User: What surface does this 69-residue minibinder cover on its target, a DUF306 domain-containing protein from Cellulomonas?

Target: MLRLVGRWRVDVRTATPPPADDATSSEPPRTASLTFEGDGQVFGTGGVNRLRGTWSVDGDTLTFGPVASTLMAGPTAAMHQEAELLRLLHEPLELRAPDGSPVTVLEPLAAPAGPTDDGAAARVELVAATGERLTLTRED

Starting binder: SDISSFTDHEIRVLAGLARVLRKLLAEDPDPGEMVMVYTRDEQGRLIGRRLTRAQLDRLVEYYRRHLAQ

A model of the two together, with the target as the first chain:
């Protein structure tokens, strides 16, 4: 059982790693994040731009509604990662544990969440039909 | 600032996003001059639109005047 509501670090996993053409850059880390709210809104950053949209879960499938983002420029690798994140957000995504097994999501609760004492297991993968995925690591 | 090129479907989708757009604008004190909005057309295909701040303001006001009432 997984409580999705909360803040997550997001790592984009595509089939082919991008070239490291900017590897010599001394840039700050470009961390993507998503915060899921119990009212069906989601917000965060793709590493360069802020974003906000809606989300819903049906079974083990997470679907995002329309997403809006700012359009600021950033380093090429960060812009590429953000574009891939945004593309994957618009696919139906299956929720899976790190071992590949399906995950059941708890309904958002108005009452305090029961402790899910799986802090180390508070990683989840969002898997598109192509096998590309977003890895979410809980931060709160 | 011209939104007359939007289809009726696009206007309805964007009006439904008014809450999201208002929050994005309010939470970013300097969101830049343009924003990107990703929506789906009637065939389910992903459409990205670049909107200026003025176009966003126009759409929010249009929603307030014609759809939220």
């Amino acid at each position: 059982m997984l409580r999705l509501v909360g803040r997550w670090r997001v790592d984009v996993r595509t089939a082919t790693p991008p070239p490291a053409d900017d590897a010599t850059s001394s840039e700050p880390p470009r961390t993507a994040s998503l915060t899921f709210e119990g009212d069906g809104q989601v917000f965060g950053t793709g590493g360069v731009n802020r974003l906000r949209g809606t989300w819903s879960v049906d079974g083990d499938t997470l679907t995002f509604g329309p997403v809006a983002s700012t359009l600021m420029a950033g380093p090429t690798a960060a812009m590429h990662q953000e574009a891939e994140l945004l593309r994957l957000l618009h696919e139906p995504l299956e929720l899976r544990a790190p071992d590949g097994s399906p995950v059941t999501v708890l309904e958002p609760l108005a009452a305090p969440a029961g402790p899910t004492d799986d802090g180390a297991a508070a990683r989840v993968e969002l898997v598109a039909a192509t096998g590309e995925r977003l890895t979410l690591t809980r931060e709160d | 600032s011209d939104i007359s090129s939007f289809t009726d479907h696009e206007i309805r989708v964007l009006a439904g996003l008014a809450r999201v757009l208002r929050k994005l604008l309010a939470e970013d004190p300097d969101p830049g001059e343009m924003v990107m909005v990703y929506t789906r057309d009637e065939q389910g295909r992903l459409i990205g639109r670049r909107l200026t701040r003025a176009q966003l303001d126009r759409l929010v006001e249009y929603y307030r005047r014609h759809l939220a009432q």

Advisor: It covers several strands, their adjoining loops and part of a helix. The binder's first helix lies across target Arg50, Arg52, Pro66 and Ala68. Its first strand pairs with the backbone of target Val67 and Ser69, and side chains from its strands reach target Leu71, Leu86 and His90. All structures and binding outcomes here are computed predictions, with no experiment behind them.

User: True or false: Y38A would boost predicted affinity.

Advisor: False; predicted affinity stays level. Alanine keeps this strand position's backbone hydrogen bond to target Val67 and its contact with His90, but no longer reaches Leu86. The aromatic ring appears dispensable. The starting design remains the current lead.

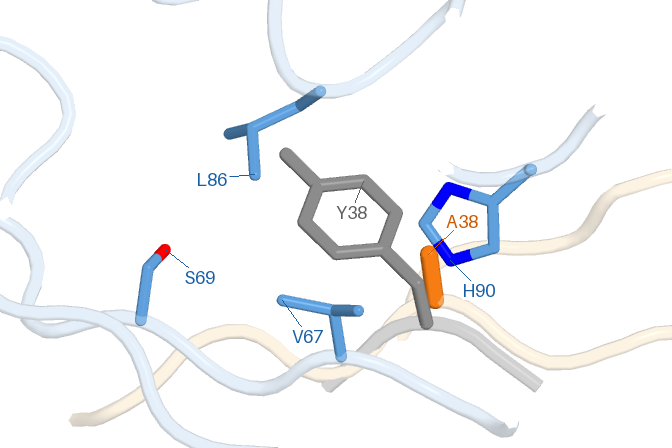
Y38A is shown by target Val67, Leu86 and His90, with the old side chain gray, the new one orange and target residues blue. In every panel, a dashed line is a polar contact in that particular model; the description keeps to bonds found in a majority of the models.

User: What's the binding verdict on K23Q with E27F?

Advisor: Indifferent: no real predicted change. In the binder's helix, glutamine removes a positive charge near target Arg52, while phenylalanine gives up a salt bridge to Arg52 and a backbone hydrogen bond with target Arg50. Relief of repulsion may offset those losses. Neither swap is kept.

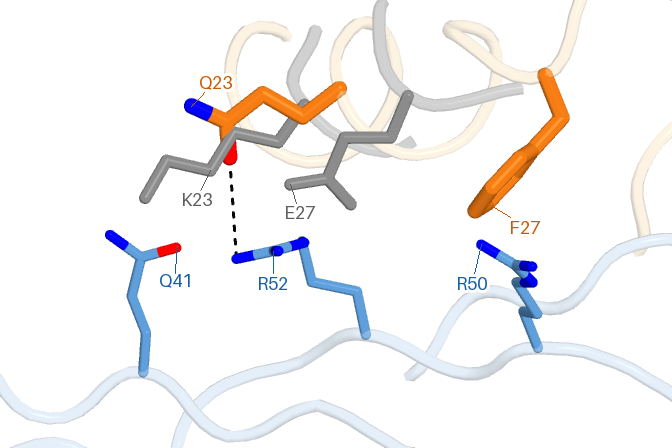
K23Q and E27F appear by target Gln41, Arg50 and Arg52, with the old binder laid onto the new pose.

User: Classify the effect of L24N with V37I on binding: increased, decreased or unchanged.

Advisor: Decreased, by prediction, so the current lead stands. Binder Leu24 rests against target Arg50, Ala68 and Ser69, while binder Val37 skims the target strand. Polar asparagine may suit that packing site poorly, but the variant cannot be placed reliably, and neither swap is tested alone.

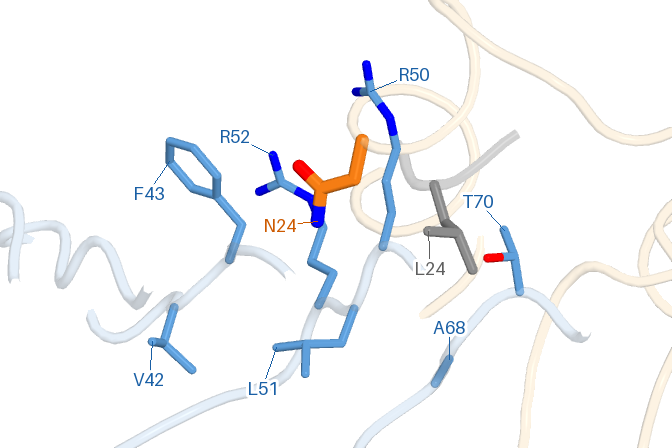
L24N is overlaid on the earlier pose, near target Arg50, Arg52, Ala68 and Thr70.

User: True or false: P31M with V37L would raise predicted affinity.

Advisor: False; modelled affinity holds steady, and the pair is dropped. Methionine in the binder's loop settles against target Thr70, which proline only grazes. Leucine at 37 stays marginal, and binder Leu24 loses contact with target Ser69, so gains and losses may cancel.

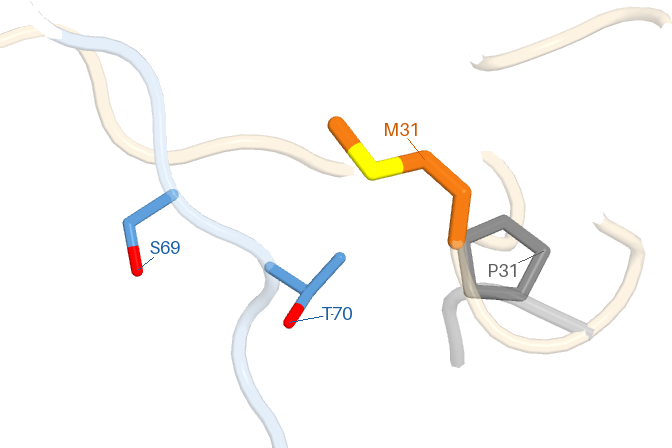
P31M is shown beside target Ser69 and Thr70.

User: What's the verdict on the binder swaps R40L and R50W?

Advisor: Unfavorable: weaker predicted binding. In the current lead, binder Arg40 hydrogen-bonds to the backbone of target His90, and binder Arg50 leans on target Leu71. A leucine side chain cannot make that bond, but with no dependable pose for this pair of strand swaps, the cause is uncertain.

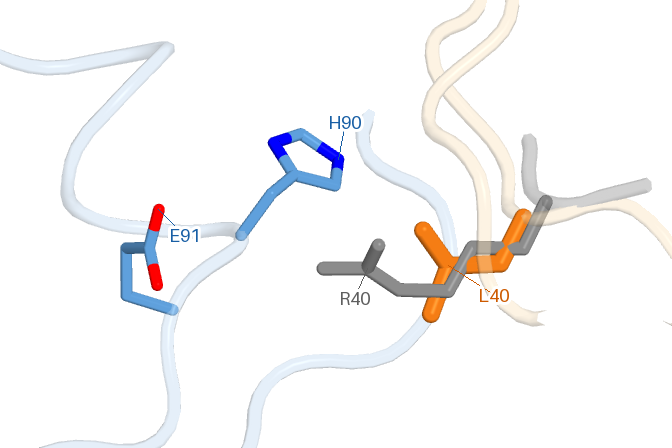
R40L is shown with target His90 and Glu91.

User: Is binding increased, decreased or unchanged by Y38I with T39M?

Advisor: Increased, and by a large predicted margin. Binder Ile38 preserves the strand pairing with target Val67 and the packing against Leu86 and His90, and adds a backbone hydrogen bond to His90. Binder Met39 lies against target Pro66, which threonine hardly reaches, and binder Val20 gains contact with target Gln41. A better nonpolar fit along the strand is plausible, though neither swap can take sole credit. This becomes the current lead.

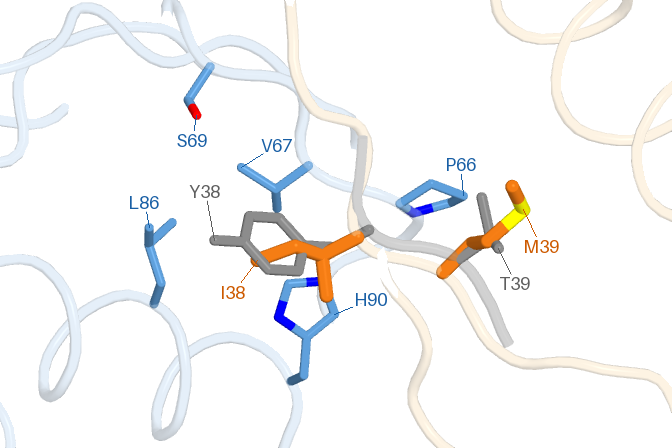
Y38I and T39M appear with target Pro66, Val67, Leu86 and His90.

User: True or false: V37S would improve predicted affinity.

Advisor: False; predicted affinity goes down. In the current lead, binder Val37 sits against target Ala68, whereas serine only brushes it. New contacts from binder Leu21 to Ala68 and binder Lys23 to target Gln41 apparently do not compensate. Valine, which also favors strand structure, stays.

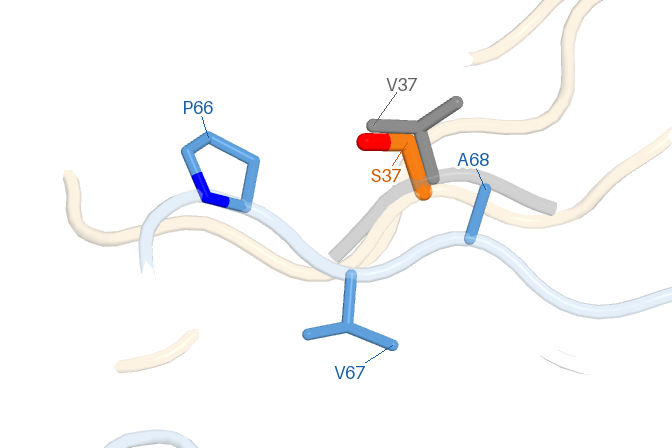
V37S is shown against target Pro66, Val67 and Ala68.

User: What's the binding verdict on V20L?

Advisor: Indifferent: computed binding is about the same. This helix position keeps target Arg52 and trades contact with Gln41 for Gly53. The longer nonpolar chain seems to fit without adding anything, so valine remains.

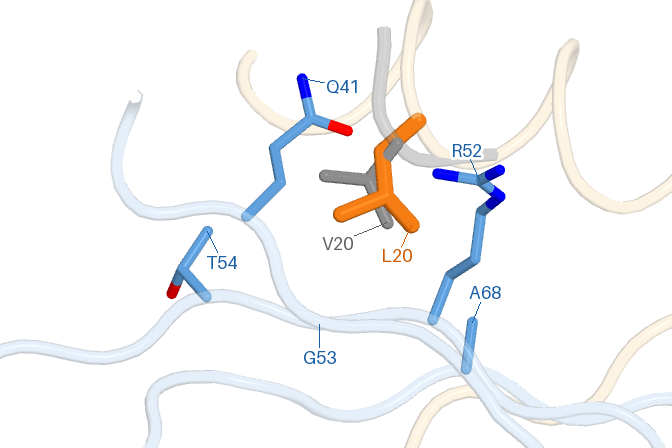
V20L is shown near target Gln41, Arg52 and Gly53.

User: Classify the effect of R19Y with M36Y.

Advisor: Predicted binding is decreased, and both are discarded. Binder helix position 19 loses its faint contact with target Asp39 and Gln41. Tyrosine at 36 keeps methionine's backbone bond to target Ser69 and its packing on Leu71. Losing a positive charge near Asp39 may matter, but the contacts do not settle it.

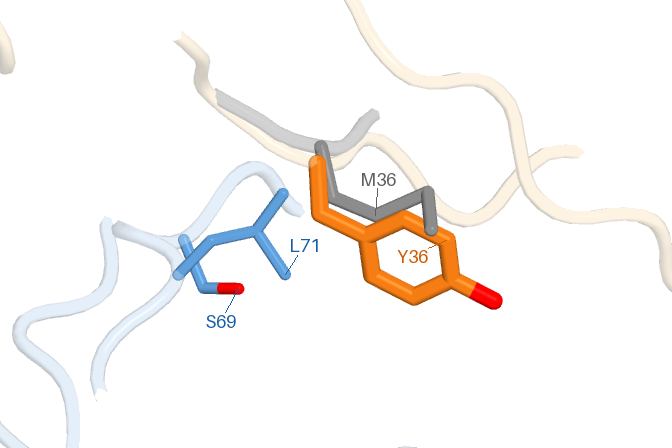
M36Y is shown beside target Ser69 and Leu71.

User: True or false: E27Q would boost predicted affinity.

Advisor: False; expected affinity stays level. The binder helix's salt bridge to target Arg52 becomes a hydrogen bond, suggesting that a neutral polar partner serves about as well. Glutamate is retained.

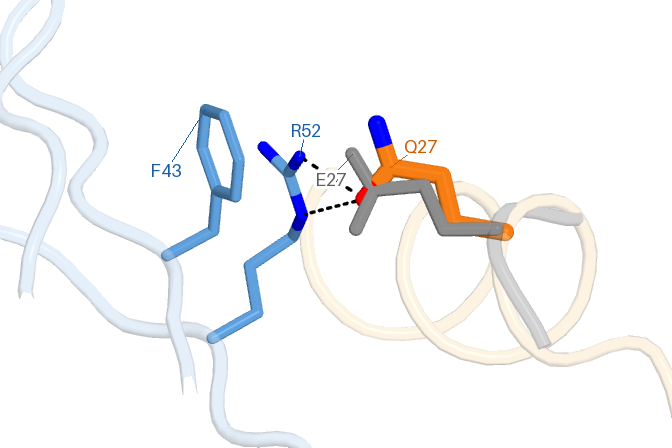
E27Q appears with target Phe43 and Arg52.

User: What's the verdict on R19F with E27F?

Advisor: Unfavorable: weaker modelled binding. Binder Phe19 finds no steady partner, and Phe27 exchanges the salt bridge with target Arg52 for packing against target Arg50. Aromatic rings may suit this charged patch poorly. However, E27F is tolerated alongside K23Q in the starting design, so it cannot simply take the blame.

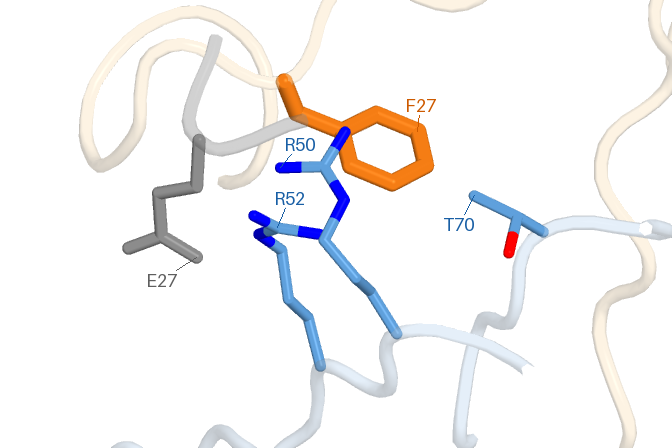
E27F appears by target Arg50, Arg52 and Thr70, with the old binder superimposed on the new pose.

User: Does V20P leave binding increased, decreased or unchanged?

Advisor: Essentially unchanged in the prediction. Proline only grazes target Gln41 and Arg52, where valine packs, and it usually strains a helix. The contacts do not explain this tolerance, and the current lead stands.

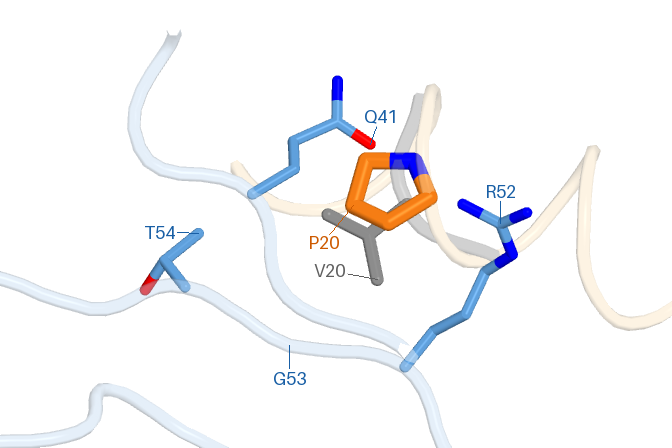
V20P is shown near target Gln41, Arg52, Gly53 and Thr54.

User: True or false: L21S would raise predicted affinity.

Advisor: True, predicted affinity goes up. Leucine and serine at this helix position both make only glancing contact with target Ala68, and binder Met39 loses its packing against target Pro66. The contacts offer no clear reason for the gain. L21S joins the current lead.

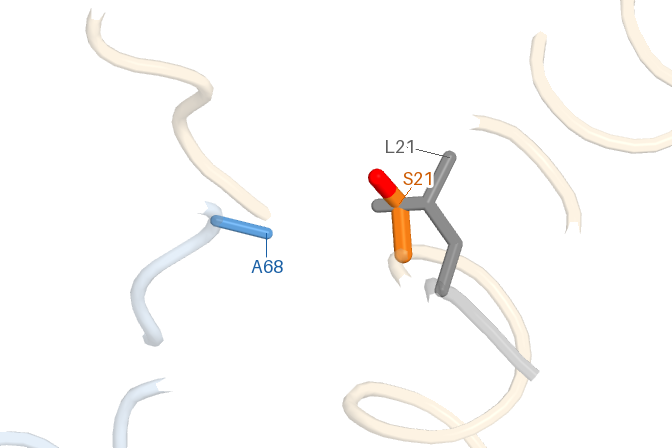
L21S is shown beside target Ala68.

User: What's the binding verdict on D28L with M34Q?

Advisor: Favorable: stronger predicted binding, and both swaps carry forward. These binder loop positions stay peripheral, with 28 shifting its light touch from target Arg50 to Thr70 and 34 still skimming Leu71. Elsewhere, binder Arg19 gains a salt bridge to target Asp39, so the benefit may be indirect.

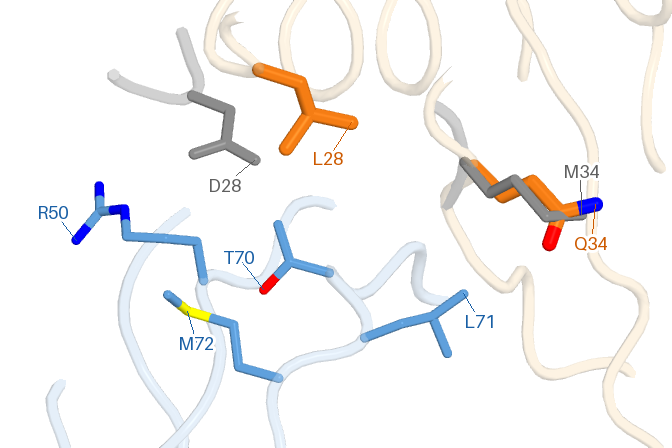
D28L and M34Q appear with target Arg50, Thr70, Leu71 and Met72.

User: Classify the effect of L24R.

Advisor: Predicted binding is sharply decreased. In the current lead, binder Leu24 nestles among target Arg50, Arg52, Ala68, Ser69 and Thr70. Arginine instead contacts target Phe43 and Arg52, other helix contacts shift, and the bridge to Asp39 disappears. A long, positive side chain probably fits badly beside two target arginines.

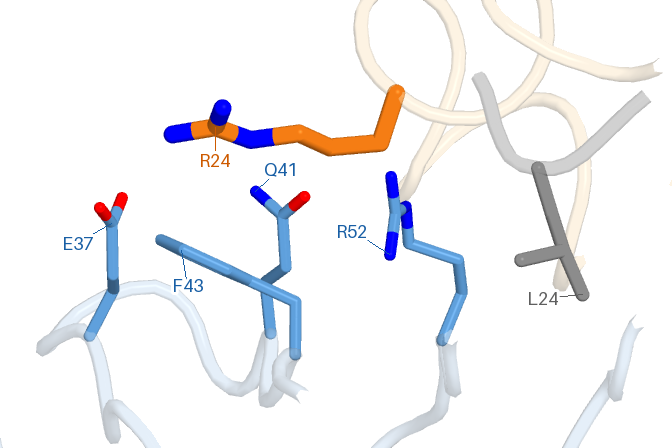
L24R appears by target Glu37, Gln41, Phe43 and Arg52, with the old binder laid onto the new pose.

User: True or false: V20H would improve predicted affinity.

Advisor: False; computed affinity falls steeply. Histidine leaves valine's site on target Gln41, Arg52 and Gly53 to touch Thr54 and hydrogen-bond to the Asp39 backbone. Binder Ser21 gains contacts, but binder Arg19 loses its salt bridge and Lys23 its hydrogen bond to target Gln41. Since leucine and proline are tolerated in an earlier lead, the bulky polar ring may be what displaces the helix.

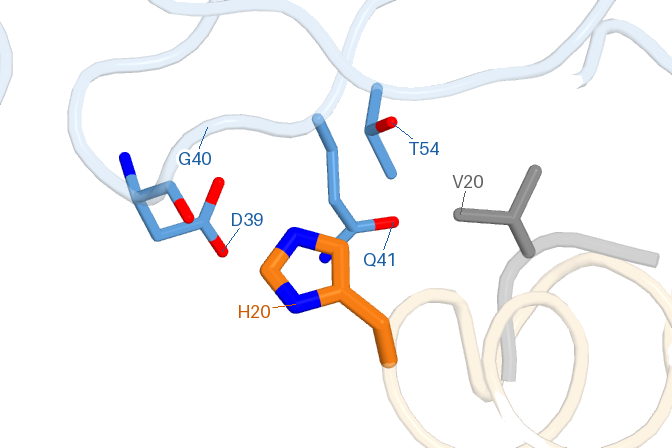
V20H appears by target Asp39, Gln41 and Thr54, with the old binder overlaid on the new pose.

User: What's the verdict on L17M with M36R?

Advisor: Indifferent: no real change in predicted binding, and neither is adopted. Binder Met17 covers target Pro66 as leucine does. Binder Arg36 keeps the backbone bond to target Ser69 and the contact with Leu71, its hydrocarbon stem perhaps standing in for methionine.

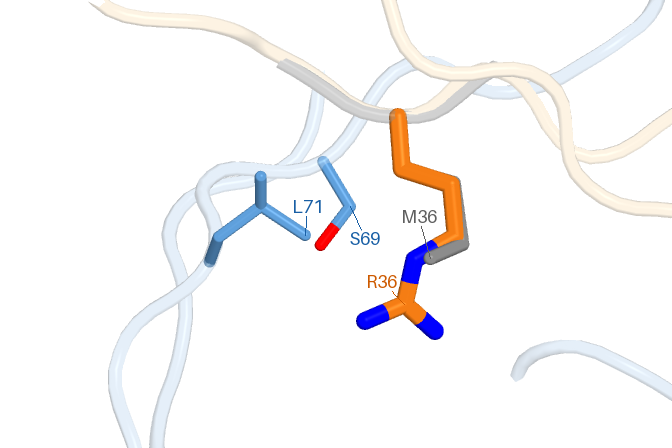
M36R is shown with target Ser69 and Leu71.

User: Is binding increased, decreased or unchanged by L17F with L24W?

Advisor: Greatly decreased, by prediction. Binder position 17 moves from target Pro66 to Arg52 and Ala68, while Trp24 gains target Leu51 but loses Ser69 and Thr70. The Asp39 salt bridge goes too, as does binder Val20's packing on target Gln41 and Arg52. One or both rings probably crowd the helix out of position.

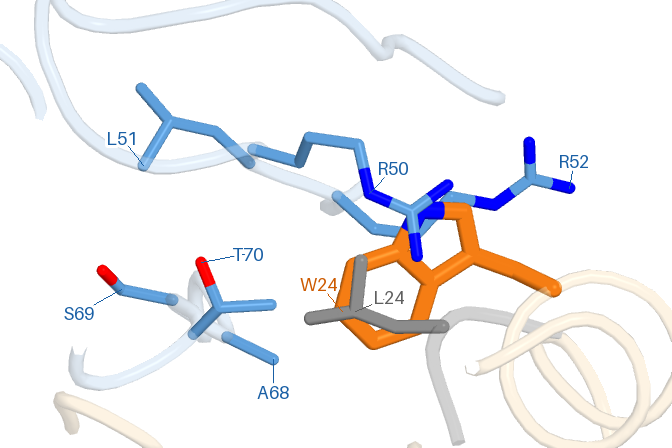
L24W is shown among target Arg50, Leu51, Arg52, Ala68, Ser69 and Thr70.

User: Which design ranks best overall?

Advisor: The one carrying L21S, D28L, M34Q, Y38I and T39M. It ranks far above the start, with a confidently predicted interface.

Its sequence: SDISSFTDHEIRVLAGLARVSRKLLAELPDPGEQVMVIMRDEQGRLIGRRLTRAQLDRLVEYYRRHLAQ

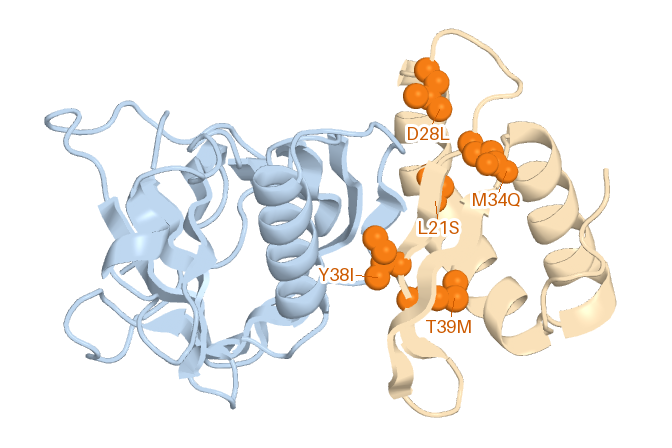
The whole final complex shows the target in pale blue and the binder in pale orange, with side chains that differ from the start as orange spheres.

User: What does this target want from a binder?

Advisor: The predictions favor a paired strand beside a closely fitted helix. On the strand, binder positions 36 and 38 bond to the backbone of target Ser69 and Val67, and those bonds survive varied side chains. The favored arrangement has valine at 37 against target Ala68, isoleucine at 38 together with methionine at 39, and arginine at 40 reaching target His90 and Glu91. From the second strand, binder Leu46 covers target Arg87 and His90, and binder Arg50 covers target Leu71.

On the helix, they favor moderately sized nonpolar side chains: leucine at 24, valine or leucine at 20, and leucine or methionine at 17. Around these, binder Arg19 pairs with target Asp39, and binder Glu27 with target Arg50 and Arg52, though glutamine also serves at 27. Serine at 21 and the loop pair Leu28 and Gln34 are favored for less obvious reasons.

The predictions argue against arginine at 24, histidine at 20 and serine at 37. On the less direct evidence of paired swaps, they also discourage aromatic rings at 17, 19 and 24, asparagine at 24, and replacing binder Arg40 and Arg50 together.